# Reshaping a minibinder against a bacterial MPN domain-containing protein

Our target was a bacterial MPN domain-containing protein, modelled with this sequence: MRGRMQEHFFALLLDGRHALRGERLVSVGTLGQSLVHPREVFGPAVRESAAAVIVAHNHPSGDPTPSPQDVEVTRRLLEVSHVVGIPLLDHVVTSDDAWVSMRERVPGLEFGGAT

The minibinder started out as: MSKTTIEILFYMAVGPYSDLFEEFEEFVEEEIDDDEDIDDLSVSEISKIYKKFKKKNRKKFRRERRKYRRLLAQ

Backbone model:
Amino acid sequence: MRGRMQEHFFALLLDGRHALRGERLVSVGTLGQSLVHPREVFGPAVRESAAAVIVAHNHPSGDPTPSPQDVEVTRRLLEVSHVVGIPLLDHVVTSDDAWVSMRERVPGLEFGGAT
Amino acid sequence: MSKTTIEILFYMAVGPYSDLFEEFEEFVEEEIDDDEDIDDLSVSEISKIYKKFKKKNRKKFRRERRKYRRLLAQ
């Protein structure tokens, strides 16, 4: 099967200088049905002593506009980030056409980290 | 955001193991002011430069996307 309609969701684990320590593939799904559990993001972050996390996923469709599901997932991840004390700095949606930061574009999401 | 984070996002957009990131990085350095650093760009700024880079390199992008689809199809 060719990789049509598959979203890949990554947790990007950052050190105290926000340099990348590692990336973890969290989920692979069909378009609009990606399932992301906070433990799959923050478990590795805790184990690797990440100072912060960025999450990112691709839209195979070419449209990087965050979906309602993307927003809901992000809200859940933000709740967990506050509990575990590891800031979630952004959720970046990529496509082959463009990249969108949910921190920049989606009001009402309280991302961590200094400006 | 760090260059290494930008590199991963580029691979997510274009395809893993793409040869194009070095060219993209050079293109970014040409597009920004001499006193700016790639690490200081916002995602929206990088996305605008990425769009320009893609337009300039359409054939290379189609080749990399073909490789990526083949890799994902296992």
């Amino acid at each position: 099967m060719r990789g049509r309609m598959q979203e890949h969701f990554f947790a990007l684990l950052l050190d105290g200088r926000h340099a990348l320590r590692g990336e973890r593939l969290v989920s692979v799904g069909t378009l609009g049905q990606s399932l992301v559990h906070p433990r799959e993001v923050f478990g590795p972050a805790v184990r690797e002593s990440a100072a912060a996390v960025i999450v990112a996923h691709n839209h195979p469709s070419g449209d990087p506009t965050p979906s309602p599901q993307d927003v809901e997932v992000t809200r859940r991840l933000l709740e967990v980030s506050h509990v575990v004390g590891i800031p979630l700095l952004d959720h970046v949606v990529t496509s082959d056409d463009a990249w969108v930061s949910m921190r920049e574009r989606v009001p009402g999401l309280e991302f961590g980290g200094a400006t | 955001m760090s260059k290494t984070t930008i590199e991963i996002l580029f691979y997510m957009a274009v395809g893993p193991y793409s040869d194009l990131f070095e060219e993209f990085e050079e293109f970014v350095e040409e597009e920004i002011d001499d006193d700016e650093d790639i690490d200081d760009l916002s995602v929206s700024e990088i996305s605008k430069i990425y769009k320009k880079f893609k337009k300039k390199n359409r054939k290379k992008f189609r080749r990399e996307r073909r490789k990526y689809r083949r890799l994902l199809a296992q």

Every structure and binding effect here was predicted by computer rather than measured.

## Around the target's Leu20 and along helix 4

Round 1, S2H+Q74H, left predicted binding unchanged. The binder's Ser2 had only grazed the target, whereas His2 rested against target His18 and Ala19. Position 74, at the other end, made no lasting contact either way. Binder Thr4 gained a hydrogen bond to the target's Leu20 backbone, while binder Ala13 lost touch with target Trp99. The parent sequence stayed.

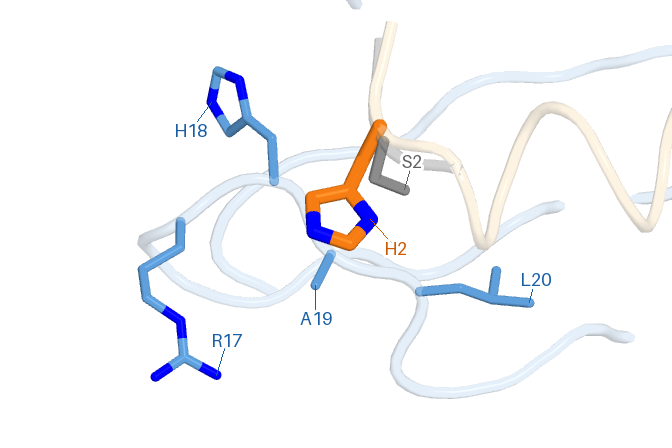
S2H near target Arg17, His18, Ala19 and Leu20, with the old side chain gray, the new one orange and target residues blue. Dashes in these pictures mark polar contacts in a single prediction; the text goes by what most predictions agree on, which may be fewer bonds.

In round 2, T4S was predicted to improve binding, and it entered the parent sequence. Threonine and serine both lay against target Leu20 from this spot in helix 1, so the contacts did not explain the gain. Perhaps the helix accommodated an unbranched side chain more easily.

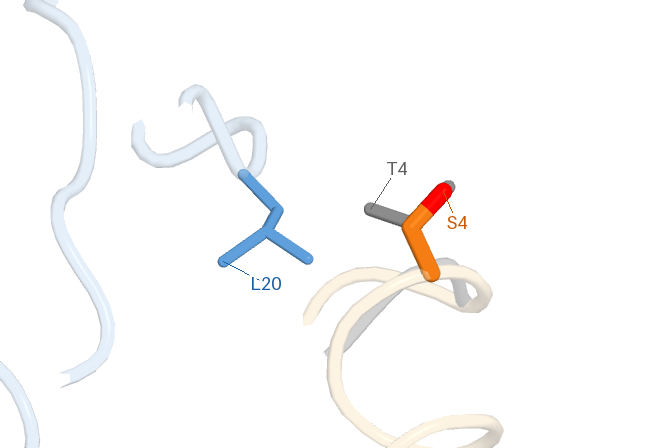
T4S beside target Leu20.

Round 3, T5M+R69F, ranked far worse. Where Thr5 had skimmed the surface, the longer methionine settled onto target Leu14, Leu20 and Ile54. In helix 4, Phe69 reached target Met1 and Met5, whereas Arg69 had lacked a steady partner. So notice that added hydrophobic contact was no guarantee of a gain, although neither replacement could be blamed alone.

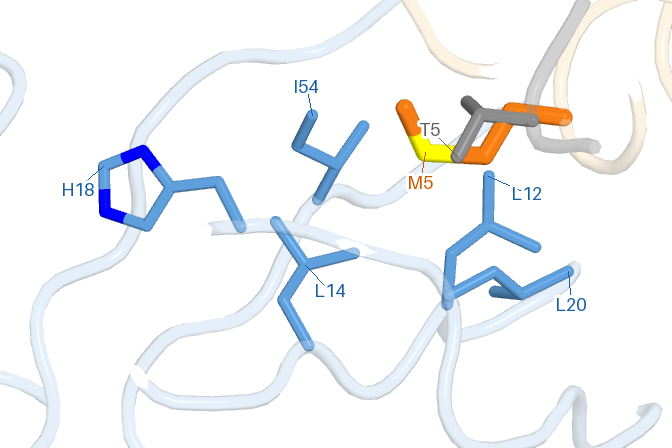
T5M among target Leu12, Leu14, His18, Leu20 and Ile54.

With S4T+I8H in round 4, predicted binding was about the same, and Ser4 stayed. The restored threonine hydrogen-bonded to the target's Leu20 backbone, and position 8 exchanged that leucine for target Phe10, Leu12 and Glu23. Given round 2, the histidine may have offset the cost of losing serine.

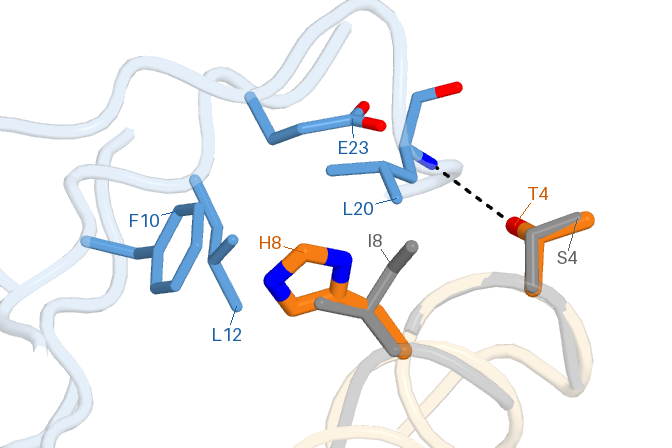
I8H and S4T with target Phe10, Leu12, Leu20 and Glu23.

Round 5 brought R65F+R69Y, which was predicted to destabilize the complex greatly. Binder Arg65 had formed a salt bridge with target Asp96, but Phe65 leaned on target Arg2 instead. Tyr69, like the arginine before it, found no steady partner. As in round 3, an aromatic ring at position 69 was a suspect, but it had not been tested alone.

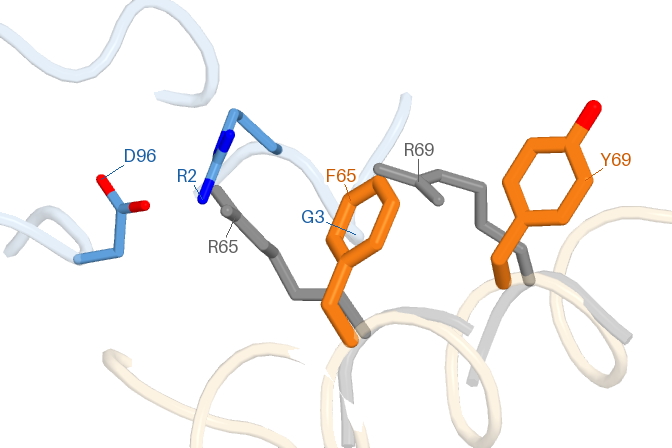
R65F and R69Y with target Arg2, Gly3 and Asp96.

## The target's strands and the Asp96 loop

M12Y+S42D, in round 6, ranked far worse. In the parent sequence, Met12 nestled against target Phe10, Ala56 and His57, and Ser42, in a loop, brushed target Glu104. The variant could not be placed reliably, so we had no new contacts to read. A rigid ring may not have fitted where flexible methionine did, or the aspartate may have been repelled by Glu104.

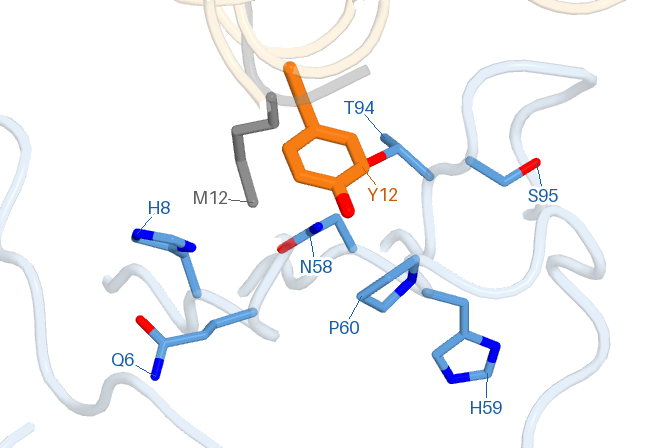
M12Y laid onto the earlier design's pose, with target Gln6, His8, Asn58, His59, Pro60, Thr94 and Ser95.

Round 7, K51Q, made no real difference to predicted binding and was not kept. Glutamine lay against target Ala98 just as lysine had, suggesting that this helix 3 position did not need its charge.

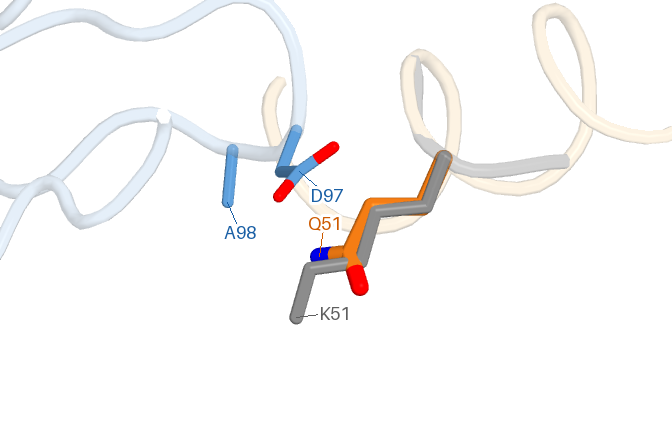
K51Q beside target Asp97 and Ala98.

In round 8, D35K+R65I was predicted to boost binding, and both replacements joined Ser4 in the parent sequence. Loop position 35 had no lasting target contact before or after. Ile65 rested against target Asp96 in place of the salt bridge, and binder Lys54 lost its own bridge to target Asp97. But binder Leu72 gained a backbone-to-backbone hydrogen bond with target Gln6. Isoleucine may have let helix 4 settle more favorably, though the charge reversal at position 35 could also have contributed.

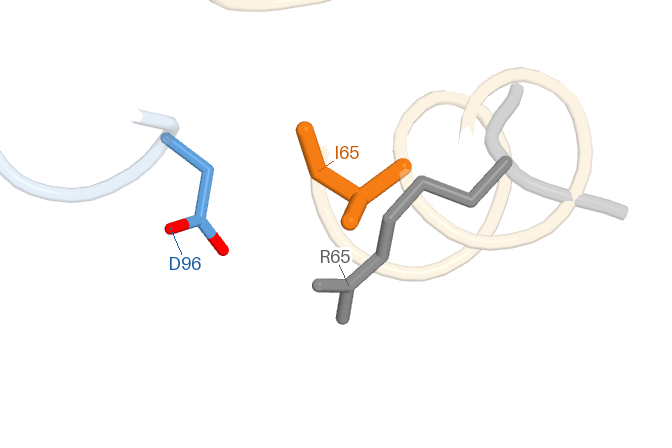
R65I next to target Asp96.

## Around the target's Trp99

Round 9, I46A, was predicted to impair binding severely. Alanine still touched target Trp99 from helix 3, but a methyl group presumably covered that broad ring less well than isoleucine had. Backbone hydrogen bonds also disappeared, from binder Ser44 to target Glu104 and from binder Leu72 to target Gln6.

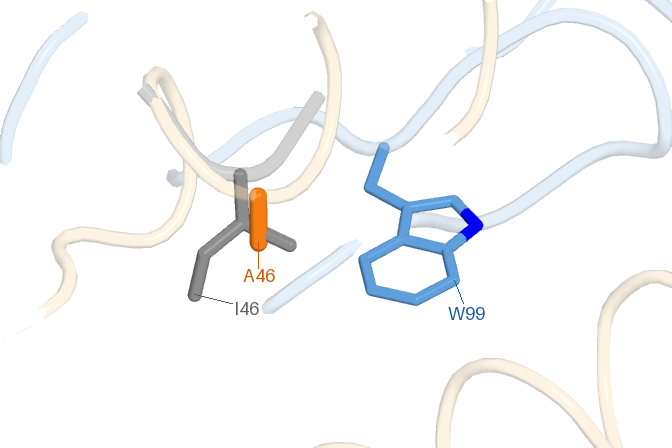
I46A against target Trp99.

For A13S+Y50F in round 10, predicted binding was reduced. Binder Ala13 had simply rested on target Trp99, while serine hydrogen-bonded to it and to the target's Ser95 backbone. Phe50, lacking tyrosine's hydroxyl, lost the hydrogen bond to the target's Asp96 backbone, along with contact to target Ala98. Helix 4 also loosened against target Met5 and Asp96. Either replacement could have been responsible.

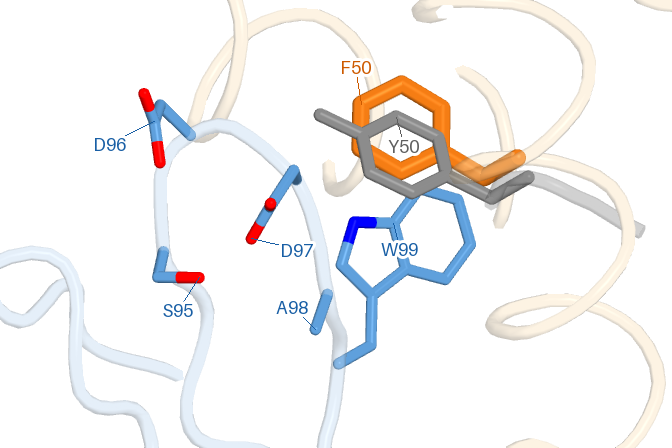
Y50F with target Ser95, Asp96, Asp97, Ala98 and Trp99.

Round 11 tried F10V, and the design ranked far worse. The binder's Phe10 had pressed against target Trp99 from helix 1, and with valine no dependable arrangement of the complex emerged. A short, branched side chain probably could not stand in for the ring, and it may have weakened the helix too.

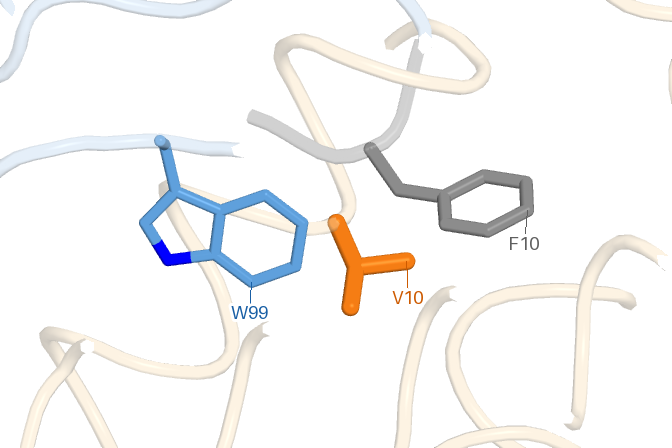
F10V beside target Trp99.

## Helix 4 and the binder's tail

Q74L, in round 12, was predicted to diminish binding. The terminal glutamine had lightly touched target Arg4 and Gln6, whereas leucine held on to nothing. Binder Tyr68 picked up target Met5, but binder Leu72 lost its backbone bond to target Gln6. A polar end may have helped keep that stretch in position.

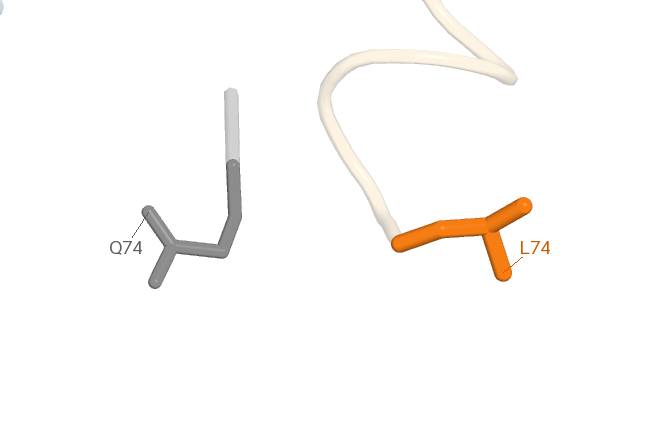
Q74L with the old binder laid onto the new pose and no target residue near enough to draw.

Round 13, R69K, left predicted binding essentially unchanged, so arginine stayed. Lysine kept the contact with target Met5 but dropped the salt bridge that Arg69 by then made with target Asp96. That bridge apparently counted for little, as is common for charge pairs exposed to water.

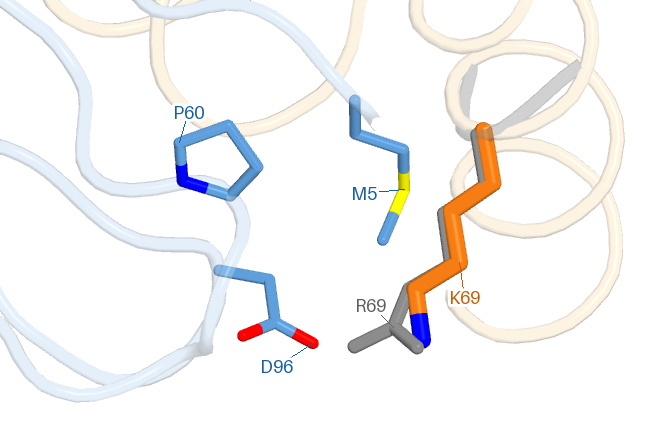
R69K with target Met5, Pro60 and Asp96.

## The target's stretch from Ser95 to Trp99

In round 14, A13S+S42T ranked worse. Binder Ser13 again replaced alanine's nonpolar contact with hydrogen bonds to target Trp99 and the Ser95 backbone. Thr42 only grazed target Glu104, as serine had, and the bond from binder Leu72 to target Gln6 was lost. Perhaps the new hydrogen bonds did not repay the cost of taking a hydroxyl out of water.

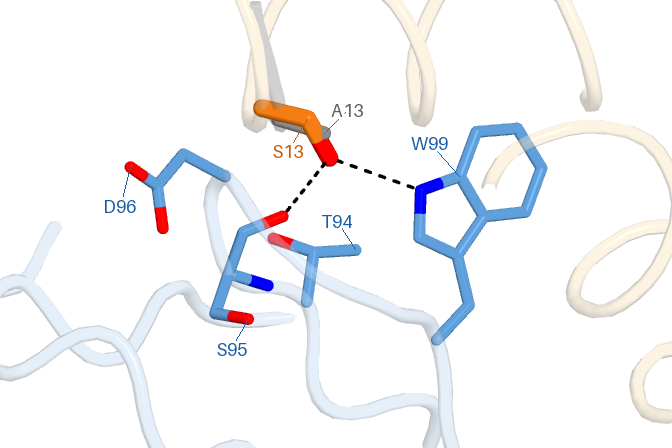
A13S among target Thr94, Ser95, Asp96 and Trp99.

Round 15, S42T+Y50F, was predicted to destabilize the complex. Thr42 stayed at the fringe of target Glu104, and Phe50 again gave up target Ala98 and the Asp96 backbone bond. Binder Ala13 also left target Trp99, and Leu72 lost its bond to target Gln6. Put this beside rounds 10 and 14: every pairing of these three replacements ranked worse, so no single one explained all the losses.

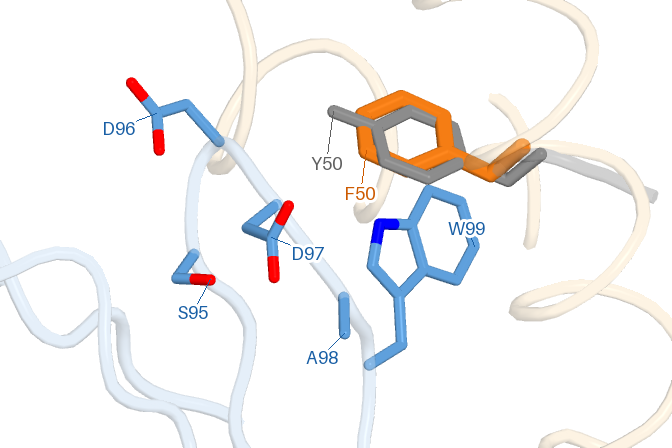
Y50F alongside target Ser95, Asp96, Asp97, Ala98 and Trp99.

With K51L in round 16, predicted binding was sharply reduced. Leucine lost lysine's contact with target Ala98 and scarcely reached target Asp97. Binder Lys54 regained its salt bridge to Asp97, while binder Leu72 lost its bond to target Gln6. Since glutamine had been tolerated, position 51 seemed to need reach or a polar tip more than charge.

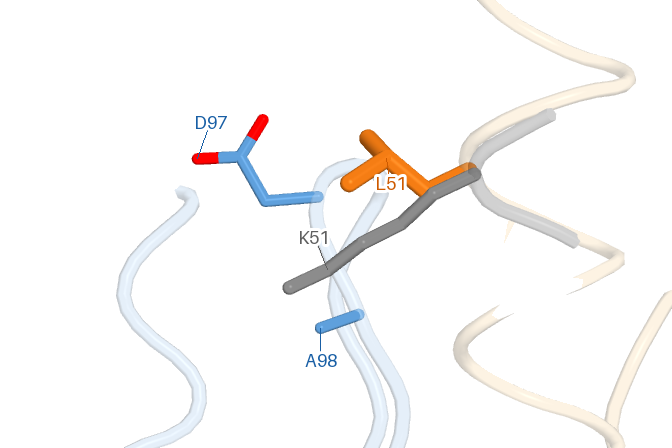
K51L near target Asp97 and Ala98.

## The interface as a whole

The best design came from round 8, carried T4S+D35K+R65I and ranked far better than the start, with a confidently predicted interface. Its sequence was: MSKSTIEILFYMAVGPYSDLFEEFEEFVEEEIDDKEDIDDLSVSEISKIYKKFKKKNRKKFRREIRKYRRLLAQ

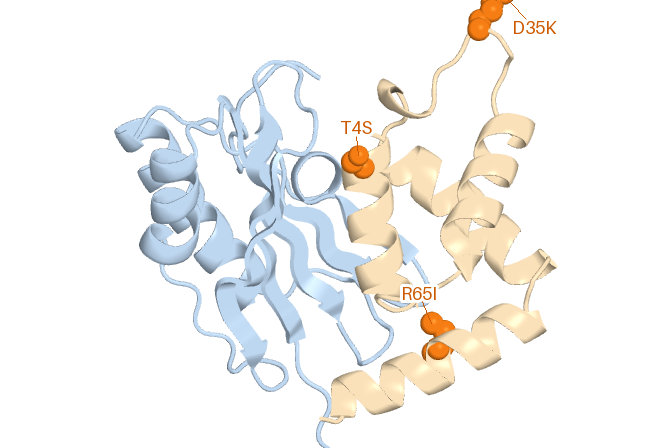
The final complex, target pale blue and binder pale orange, with the side chains changed by T4S+D35K+R65I as orange spheres.

So what did this target want? The predictions favored surrounding its Trp99 with the binder's Ile6, Leu9, Phe10, Ala13, Val43, Ile46, Ser47 and Tyr50. The clearest evidence was for bulky hydrophobic side chains at binder positions 10 and 46. Paired replacements pointed, less firmly, to flexible methionine at 12, small alanine at 13 and tyrosine at 50, with its hydroxyl on the target's Asp96 backbone.

Around that core, the predictions favored a binder with serine at 4, lysine or glutamine at 51, isoleucine at 65 together with lysine at 35, arginine or lysine at 69, and a polar residue at 74. The backbone bond from binder Leu72 to target Gln6 appeared worth preserving, while individual salt bridges seemed expendable. The things to avoid were shrinking the side chains on target Trp99, placing leucine at binder position 51 or 74 and, more tentatively, putting an aromatic ring at 69.